# Nanobody mutations against a bacteriocin biosynthesis cyclodehydratase domain protein

The target is a bacteriocin biosynthesis cyclodehydratase domain protein from Bacillaceae.

Target sequence: MKIQLFEIGEFANRIGDMISKELEPDRVKVENNSLEKLPVRHDADLYMVISEHLCVDLCKYIDNISRNYKKYFLPIVMDHPYLTVGPFVQYSQGACYHCYYGRFMQHNPAPHVTRALEKHYRECIGKGPKGYHPLDAAIVSNWLIYSVKNSFNHFQGKLWRMNLVSRESVTSKVIGIHGCKRCGSKKDEKTRSYFALLNRLIGSYQEGEEYCESIK

Starting nanobody, numbered sequentially rather than by an antibody scheme: QVQLVESGGGLVQAGGSLRLSCAASGRPIILYAMGWFRQAPGKERESVAAINLLGDTTHYADSVKGRFTISRDNSKNTVYLQMNSLKPEDTAVYYCAATDEVDSTKVEDYEYWGQGTQVTVSS

Co-folded model of the target and the binder:
């Protein structure tokens, strides 16, 4: 599997270093908001974004590219005190990153804080909090190696979120938004409710709980 | 929210040329597929041209094929419509629009719209 990895900040650089021998990614350091100048490879099978801070525009852009080229996408974003691994996105398979972000914002208890951080980091890429625990980088690196080697078809729409302070974590699956412009045009989306799923993604949940419903 | 502002419209003689510009602000246009639409008085708004997210696929209405060219300059956050060999039937208000779809020519898929710019082609 050919991987292209977009890295924002030291946390991402460390993970890139730790996975390089096993996964051999094509690594790109993202240092400014000129996304159109990123050297995107059309021959990649998986696009990954790893970031020390919120980077919604980059994740939306790479999600768009992955769908256009019919590829996989995996975002890994630190938004202190949370680290989110996923959603695992396969083109034409259920929810996309835009669906995840929409659901995340619908159930976000502090959406104005999130929007302010997004605006800040659009201007200040790579200027996030510099502290990270080496254990967190090691956990993510090992989990990436496992996930890539065990195929994404088991992980479609799944994500893992951990509170970096309490060490509580949850896993969940993102259900597509009815009428999503990126991945939706399905007739059966009109009656779905995703409130319970996204509520689990925002809050602290016990590991292993799922509210996921399969959407064709 | 992306905001779109058209410019470059005006009065031109039949056979002439105009270049419309659509300046975007608030969000980068690389997040959207972009399109130009037009509406003549008393008519429905219709698709003129569309360009996908990456700029590698374009679509044109049959009535403008070979005369109009859509392009995007992501570094300037701007979309263009080069209009050549203009005809009086091209007279309309021209709108720039953006969609979250990867690629679309359908007016109902476009969520973000500019205010429009008048193009008048005299005989």
């Amino acid at each position: 599997m050919k991987i292209q990895l977009f890295e924002i900040g030291e946390f991402a650089n460390r993970i890139g270093d730790m996975i390089s021998k096993e996964l051999e990614p094509d690594r790109v350091k993202v240092e400014n908001n000129s996304l159109e100048k990123l050297p995107v490879r059309h021959d990649a099978d998986l696009y990954m974004v790893i970031s020390e801070h919120l980077c919604v525009d980059l994740c939306k852009y790479i999600d768009n590219i992955s769908r256009n080229y019919k590829k996989y996408f995996l975002p890994i974003v630190m938004d202190h005190p949370y680290l989110t691994v996923g959603p695992f996105v396969q083109y034409s398979q259920g929810a996309c990153y835009h669906c995840y972000y929409g659901r995340f914002m619908q159930h976000n208890p502090a959406p104005h804080v999130t929007r302010a951080l997004e605006k800040h980091y659009r201007e200040c890429i790579g200027k996030g909090p510099k502290g990270y625990h080496p254990l967190d980088a090691a956990i993510v690196s090992n989990w990436l190696i496992y996930s890539v080697k065990n195929s994404f078809n088991h992980f479609q729409g799944k994500l893992w979120r951990m509170n970096l302070v309490s060490r509580e974590s949850v896993t969940s699956k993102v259900i597509g938004i009815h009428g999503c412009k990126r991945c939706g045009s399905k007739k059966d989306e009109k009656t779905r409710s995703y409130f319970a799923l996204l509520n689990r993604l925002i809050g602290s949940y016990q590991e292993g709980e799922e509210y996921c419903e399969s959407i064709k | 929210q992306v905001q779109l502002v058209e410019s470059g419209g005006g009065l031109v003689q039949a056979g002439g040329s105009l270049r419309l510009s659509c300046a975007a602000s608030g969000r980068p246009i690389i997040l959207y597929a972009m399109g130009w639409f037009r509406q003549a008085p008393g008519k429905e708004r219709e698709s003129v041209a569309a360009i996908n997210l990456l700029g590698d696929t374009t679509h044109y209405a049959d009535s403008v094929k070979g005369r109009f060219t859509i392009s995007r300059d992501n570094s300037k956050n701007t979309v263009y419509l080069q209009m050549n060999s203009l005809k009086p039937e091209d007279t309309a208000v021209y709108y720039c629009a953006a969609t979250d779809e990867v690629d679309s020519t359908k007016v109902e898929d476009y969520e973000y719209w500019g205010q429009g710019t008048q193009v008048t082609v005299s005989s």

However plausible they look, the structures and binding effects described here are computed predictions, not measurements.

## R27→W, I30→M, D100→S and E101→W

Binder R27 forms a salt bridge with target D57, near the like charges of K60 and R122. Binder I30 rests on target L35, E36 and Y61, while binder D100 and E101 touch target K181. Is binding lost with R27→W, I30→M, D100→S and E101→W?

Yes, predicted binding declines, and the starting design remains the incumbent, the best so far. The variant has no reliable modelled position on the target. Removing three charged contact residues may contribute.

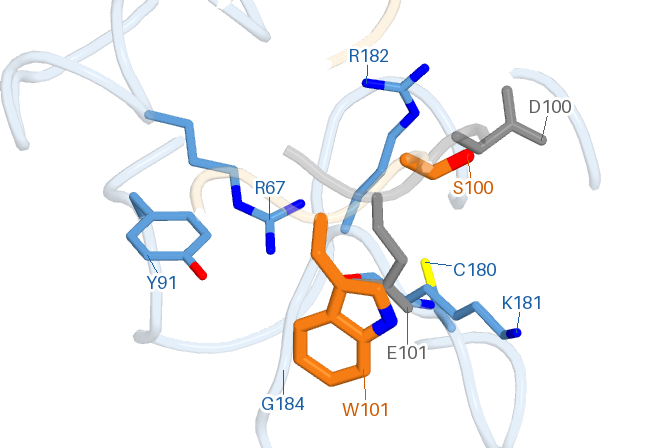
Binder E101→W and D100→S appear near target R67, K181 and R182, with old side chains gray, new ones orange and target residues blue. Here and below, any dashes link polar atoms that lie close in one sampled model; the text goes by what most predictions agree on, which may be fewer bonds.

## R27→N, I30→S, L31→P and D109→S

Alongside R27 and I30 in CDR1, binder L31 lies against target D57, K60 and Y61. In CDR3, D109 makes a backbone hydrogen bond to target K181. Is the effect of R27→N, I30→S, L31→P and D109→S on affinity enhancing, neutral or detrimental?

It is predicted to be detrimental. No dependable complex emerges, perhaps because serine offers less nonpolar surface and proline constrains the loop.

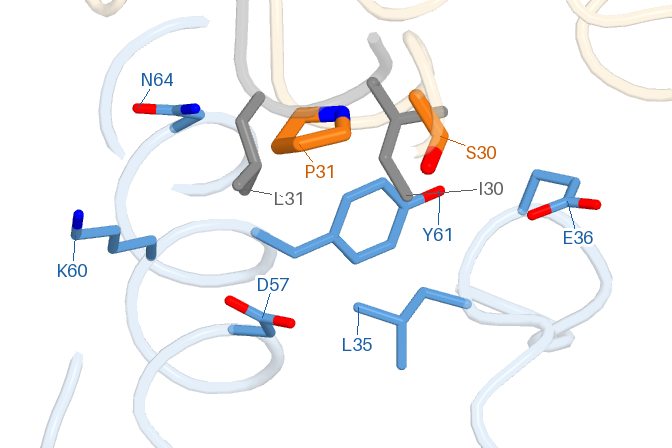
Binder I30→S and L31→P are shown with target L35, E36, D57, K60 and Y61.

## D56→E and E111→D

Binder D56, in CDR2, only grazes target N68, and E111, in CDR3, has no steady partner. Does the variant with D56→E and E111→D bind less well than the incumbent?

No, it is predicted to bind better, and both mutations carry forward. Binder E56 lies against target Y69 and hydrogen-bonds to it, while binder D111 forms a salt bridge with target K181. Charge is unchanged, so side-chain reach probably matters, though neither mutation is tested alone.

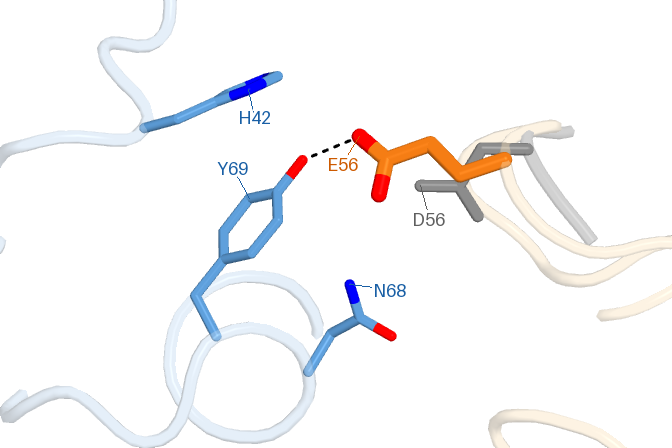
Binder D56→E is shown with target H42, N68 and Y69.

## A33→G, E56→D, V107→P and D111→E

Binder E56 and D111 hold target Y69 and K181, respectively, whereas A33 in CDR1 and V107 in CDR3 make no lasting contact. Is binding lost with A33→G, E56→D, V107→P and D111→E?

Yes, computed binding declines, and the variant's placement is uncertain. Reversing the previous pair is a plausible cause, but glycine and proline could also reshape the loops.

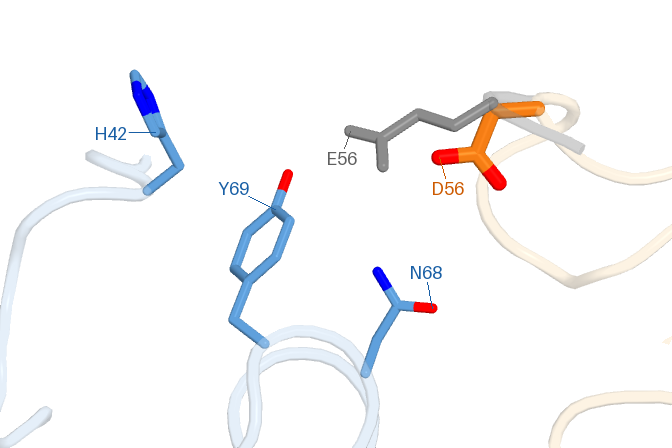
Binder E56→D appears beside target H42, N68 and Y69.

## N52→T, D100→I, E101→L and V102→L

In CDR3, D100 makes a backbone hydrogen bond to target R182, E101 touches target K181, and V102 brushes target N68 and R182. N52, in CDR2, also skims target N68. How would you classify N52→T, D100→I, E101→L and V102→L: enhancing, neutral or detrimental?

They are strongly detrimental to predicted affinity. No binding geometry can be trusted, but replacing two acids with hydrocarbon chains probably suits this basic patch poorly.

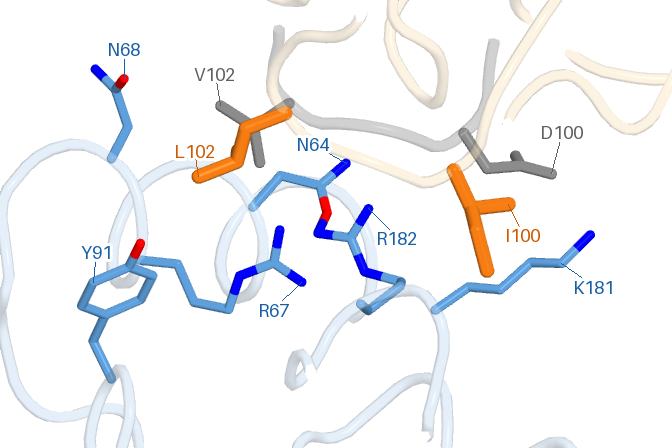
Binder V102→L and D100→I are shown with target R67, N68, K181 and R182.

## L53→M, E56→K, E108→W and D111→N

In CDR2, L53 touches target N64 and E56 hydrogen-bonds to target Y69. In CDR3, D111 pairs with target K181, which binder E108 scarcely reaches. Does the variant with L53→M, E56→K, E108→W and D111→N bind less well than the incumbent?

Yes, far less well in the prediction, with no convincing bound arrangement. Asparagine cannot keep the salt bridge and lysine reverses a charge, either of which might hurt.

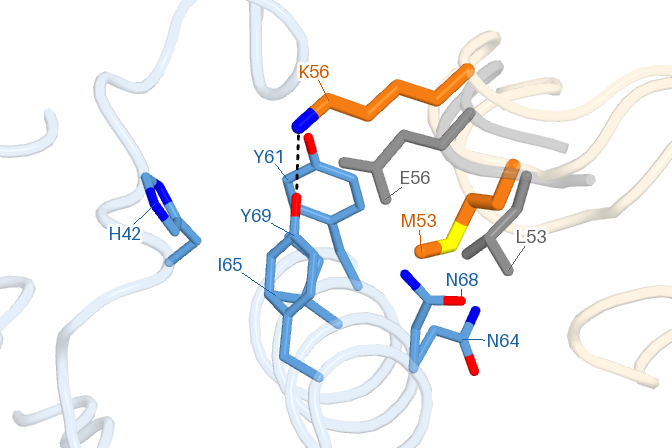
Binder E56→K and L53→M appear with target Y61, N64, I65, N68 and Y69.

## I30→D, L31→I, N52→H and E101→G

Binder I30 and L31 both lean on target Y61, binder N52 grazes target N68, and binder E101 meets target K181. Is binding lost with I30→D, L31→I, N52→H and E101→G?

Yes, modelled binding falls sharply, and the new contacts cannot be assigned. Aspartate at binder position 30 is one suspect, since it would bring a negative charge toward the target's nonpolar L35 and acidic E36.

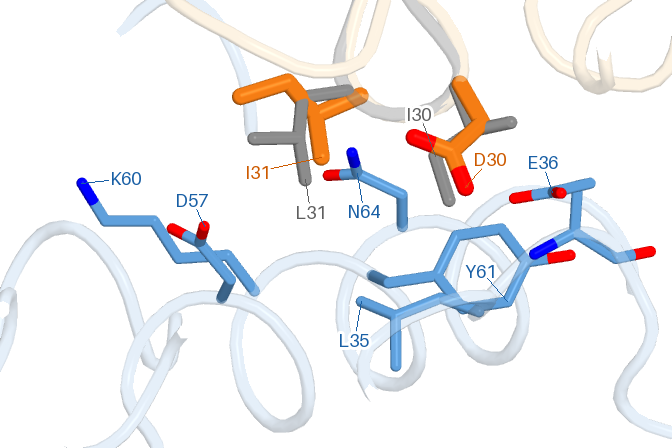
Binder L31→I and I30→D are overlaid on the earlier design's pose, beside target L35, E36, D57 and Y61.

## I30→Q and L31→W

Binder I30 covers target L35, E36 and Y61, and binder L31 covers target D57, K60 and Y61. Are I30→Q and L31→W enhancing, neutral or detrimental?

The pair is predicted to be strongly detrimental and yields no credible complex. This helical surface may prefer medium-sized aliphatic side chains to a polar amide or a bulky indole.

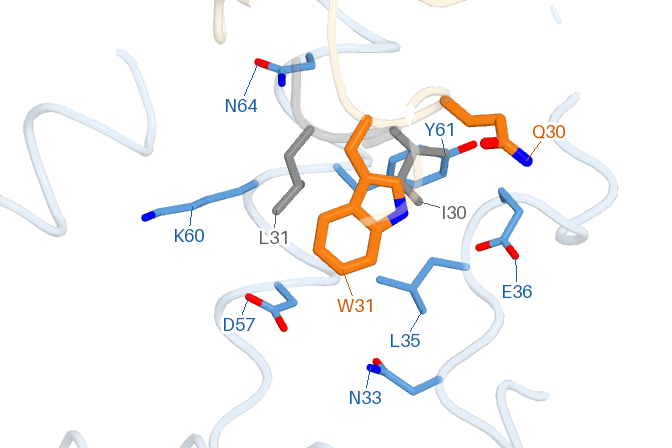
Binder L31→W and I30→Q are shown with target L35, E36, D57, K60 and Y61.

## Y110→W

Binder Y110, in CDR3, has only marginal contact with target K181. Does the Y110→W variant bind less well than the incumbent?

Yes, it is expected to bind less well, and its position on the target is unresolved. So faint an original contact does not explain the loss.

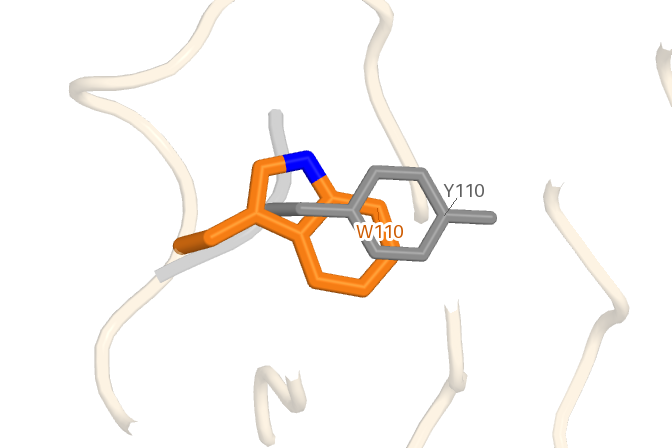
Binder Y110→W is shown with no target residue close enough to draw.

## L54→Y and Y110→F

Binder L54, in CDR2, sits against target N68 and Y69, while binder Y110 skims target K181. Is binding lost with L54→Y and Y110→F?

Yes, predicted binding drops steeply, leaving no reliable structure to inspect. A ring may fit poorly at binder position 54, although the hydroxyl removed at 110 could matter too.

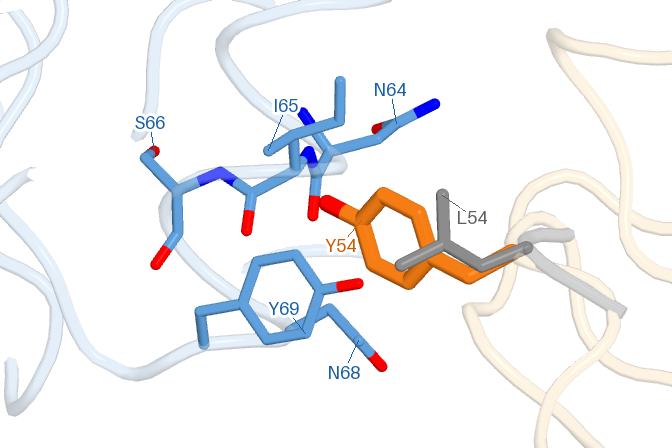
Binder L54→Y is overlaid on the earlier design's pose, near target I65, N68 and Y69.

## L53→F

Binder L53, in CDR2, rests on target N64. Is L53→F enhancing, neutral or detrimental?

It strongly enhances predicted affinity, and this variant becomes the incumbent. Binder F53 spreads across target Y61, N64, I65 and N68. Target N64 also gains a backbone hydrogen bond from binder L31 and contact with binder V102. Binder E101 hydrogen-bonds to the backbone of target R182, while binder L54 leaves target N68.

Here a single mutation earns the credit. The flat, rigid ring probably spans neighboring helical turns better than leucine does. Flexible methionine may lack that advantage, though it is tried only alongside other mutations.

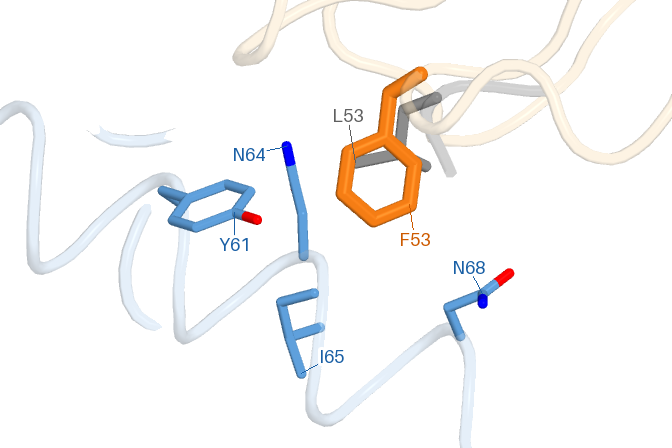
Binder L53→F is shown with target Y61, N64, I65 and N68.

## L31→D

Binder L31 lies against target D57, K60 and Y61 and makes a backbone hydrogen bond to target N64. Does the L31→D variant bind less well than the incumbent?

Yes, its computed binding is far weaker. Binder D31 merely brushes target N64 and R182. Binder R27 loses its salt bridge to target D57, and binder I30 loses target E36 and Y61. New contact between binder L54 and target Y61 does not compensate, nor does a salt bridge from binder D100 to target R182.

Losing leucine's nonpolar shape, perhaps compounded by repulsion from target D57, seems to loosen CDR1.

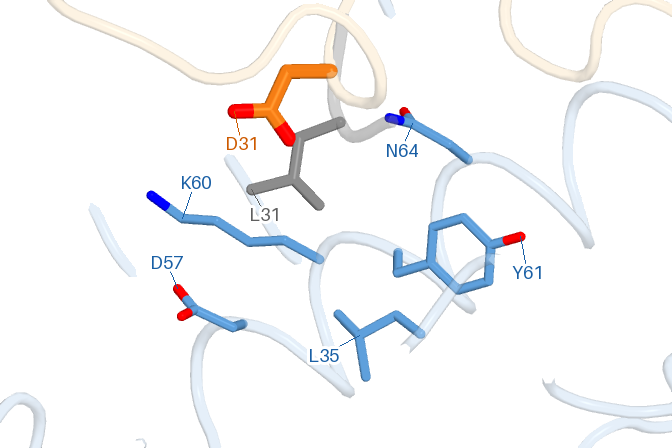
Binder L31→D appears with target D57, K60, Y61 and N64.

## A33→G, T57→R, K106→L and V107→I

Binder A33 in CDR1, T57 in CDR2, and K106 and V107 in CDR3 all lack steady target contacts. Is binding lost with A33→G, T57→R, K106→L and V107→I?

No, predicted binding improves, and all four mutations join the incumbent. Binder R57 hydrogen-bonds to target N68, while the other three still have no regular partner. Binder E101 loses its hydrogen bond to the backbone of target R182, and binder R27 comes near the like charge of target K60.

Arginine's reach is a plausible reason for the gain, but the other mutations could act through loop shape.

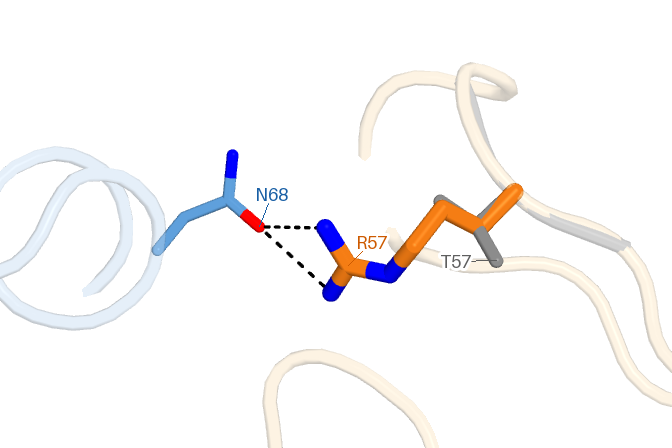
Binder T57→R is shown beside target N68, with the old binder overlaid on the new pose.

## P28→R, V102→F, Y110→P and D111→Y

Binder P28, in CDR1, grazes target D57, and binder V102 rests on target N64 and R67. Binder Y110 skims target K181, the salt-bridge partner of binder D111. Are P28→R, V102→F, Y110→P and D111→Y enhancing, neutral or detrimental?

Their modelled effect is strongly detrimental. Binder F102 keeps only target N64, and binder P110 and Y111 make no steady contact. Binder E101 loses its salt bridge to target R67 and its contact with target R182, and binder R57 loses its hydrogen bond to target N68.

These losses apparently outweigh new salt bridges from binder R28 to target E36 and from binder D109 to target K181.

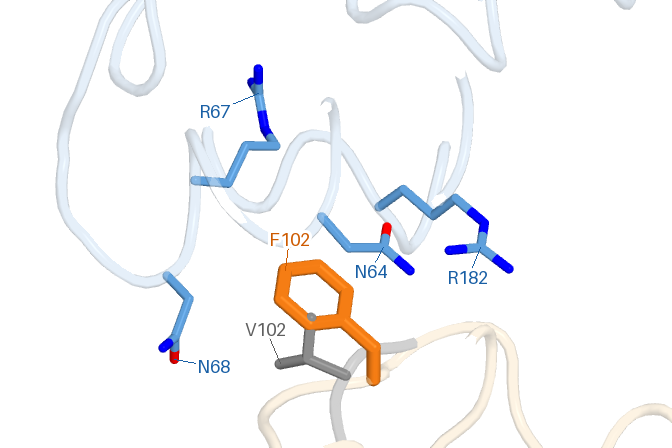
Binder V102→F appears with target N64, R67, N68 and R182.

## I30→F and L54→F

Binder I30 touches target L35, E36 and Y61, and binder L54 now lies on target Y61 and I65. Does the variant with I30→F and L54→F bind less well than the incumbent?

Yes, it is predicted to bind far less well, so the incumbent stays. Binder F30 keeps the same partners, while F54 loses target I65. Binder R27 gains a salt bridge to target E118, and binder framework residue N74 meets target E36. These contacts do not explain so large a decline, though the rings may fit awkwardly.

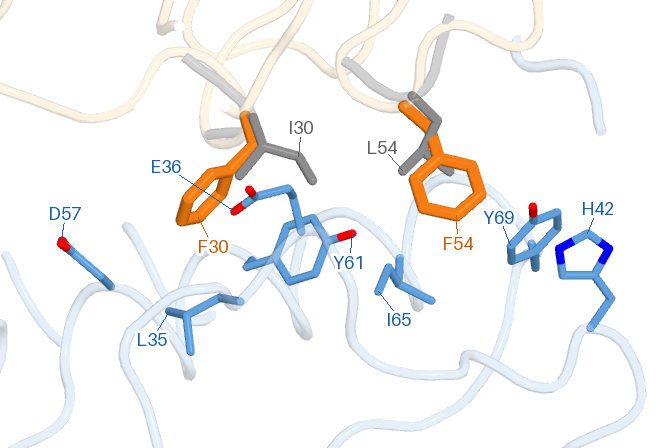
Binder I30→F and L54→F are shown with target L35, E36, Y61 and I65.

## L53→F, D56→E, E111→D, A33→G, T57→R, K106→L and V107→I together

The best design overall carries these seven mutations. It has a confidently modelled interface and is predicted to bind far better than the starting nanobody.

Its sequence is: QVQLVESGGGLVQAGGSLRLSCAASGRPIILYGMGWFRQAPGKERESVAAINFLGERTHYADSVKGRFTISRDNSKNTVYLQMNSLKPEDTAVYYCAATDEVDSTLIEDYDYWGQGTQVTVSS

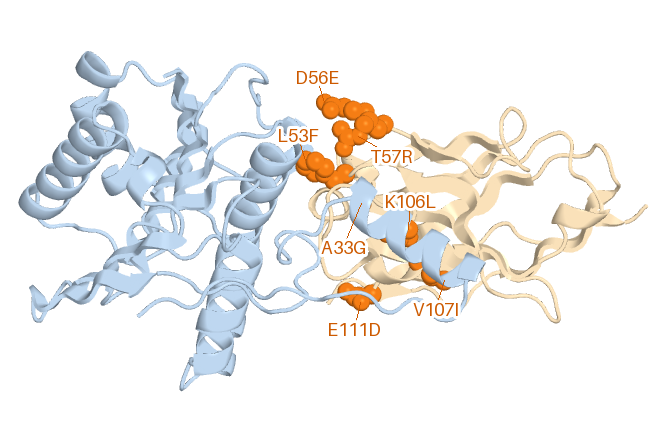
The whole final complex shows the target in pale blue and the binder in pale orange, with side chains that differ from the start as orange spheres.

The predictions favor a nonpolar cluster around target Y61, made of binder I30, L31, F53 and L54. Phenylalanine at 53 is the only gain traced to a single mutation, while the other three positions fare best with their original aliphatic side chains.

Around that cluster, they favor polar residues of suitable reach. Binder E56 hydrogen-bonds to target N68 and Y69, binder R57 also reaches target N68, and binder R27 pairs with target D57. In CDR3, acidic D100, E101 and D111 face the target's basic R67, K181 and R182, with the binder's compact V102 against target N64 and R67.

Above all, the predictions argue against aspartate at binder position 31, and tryptophan at 110 also hurts on its own. Combined mutations suggest, less firmly, avoiding polar residues at 30, aromatic rings at 30, 31, 54 and 102, and removal of the CDR3 acids.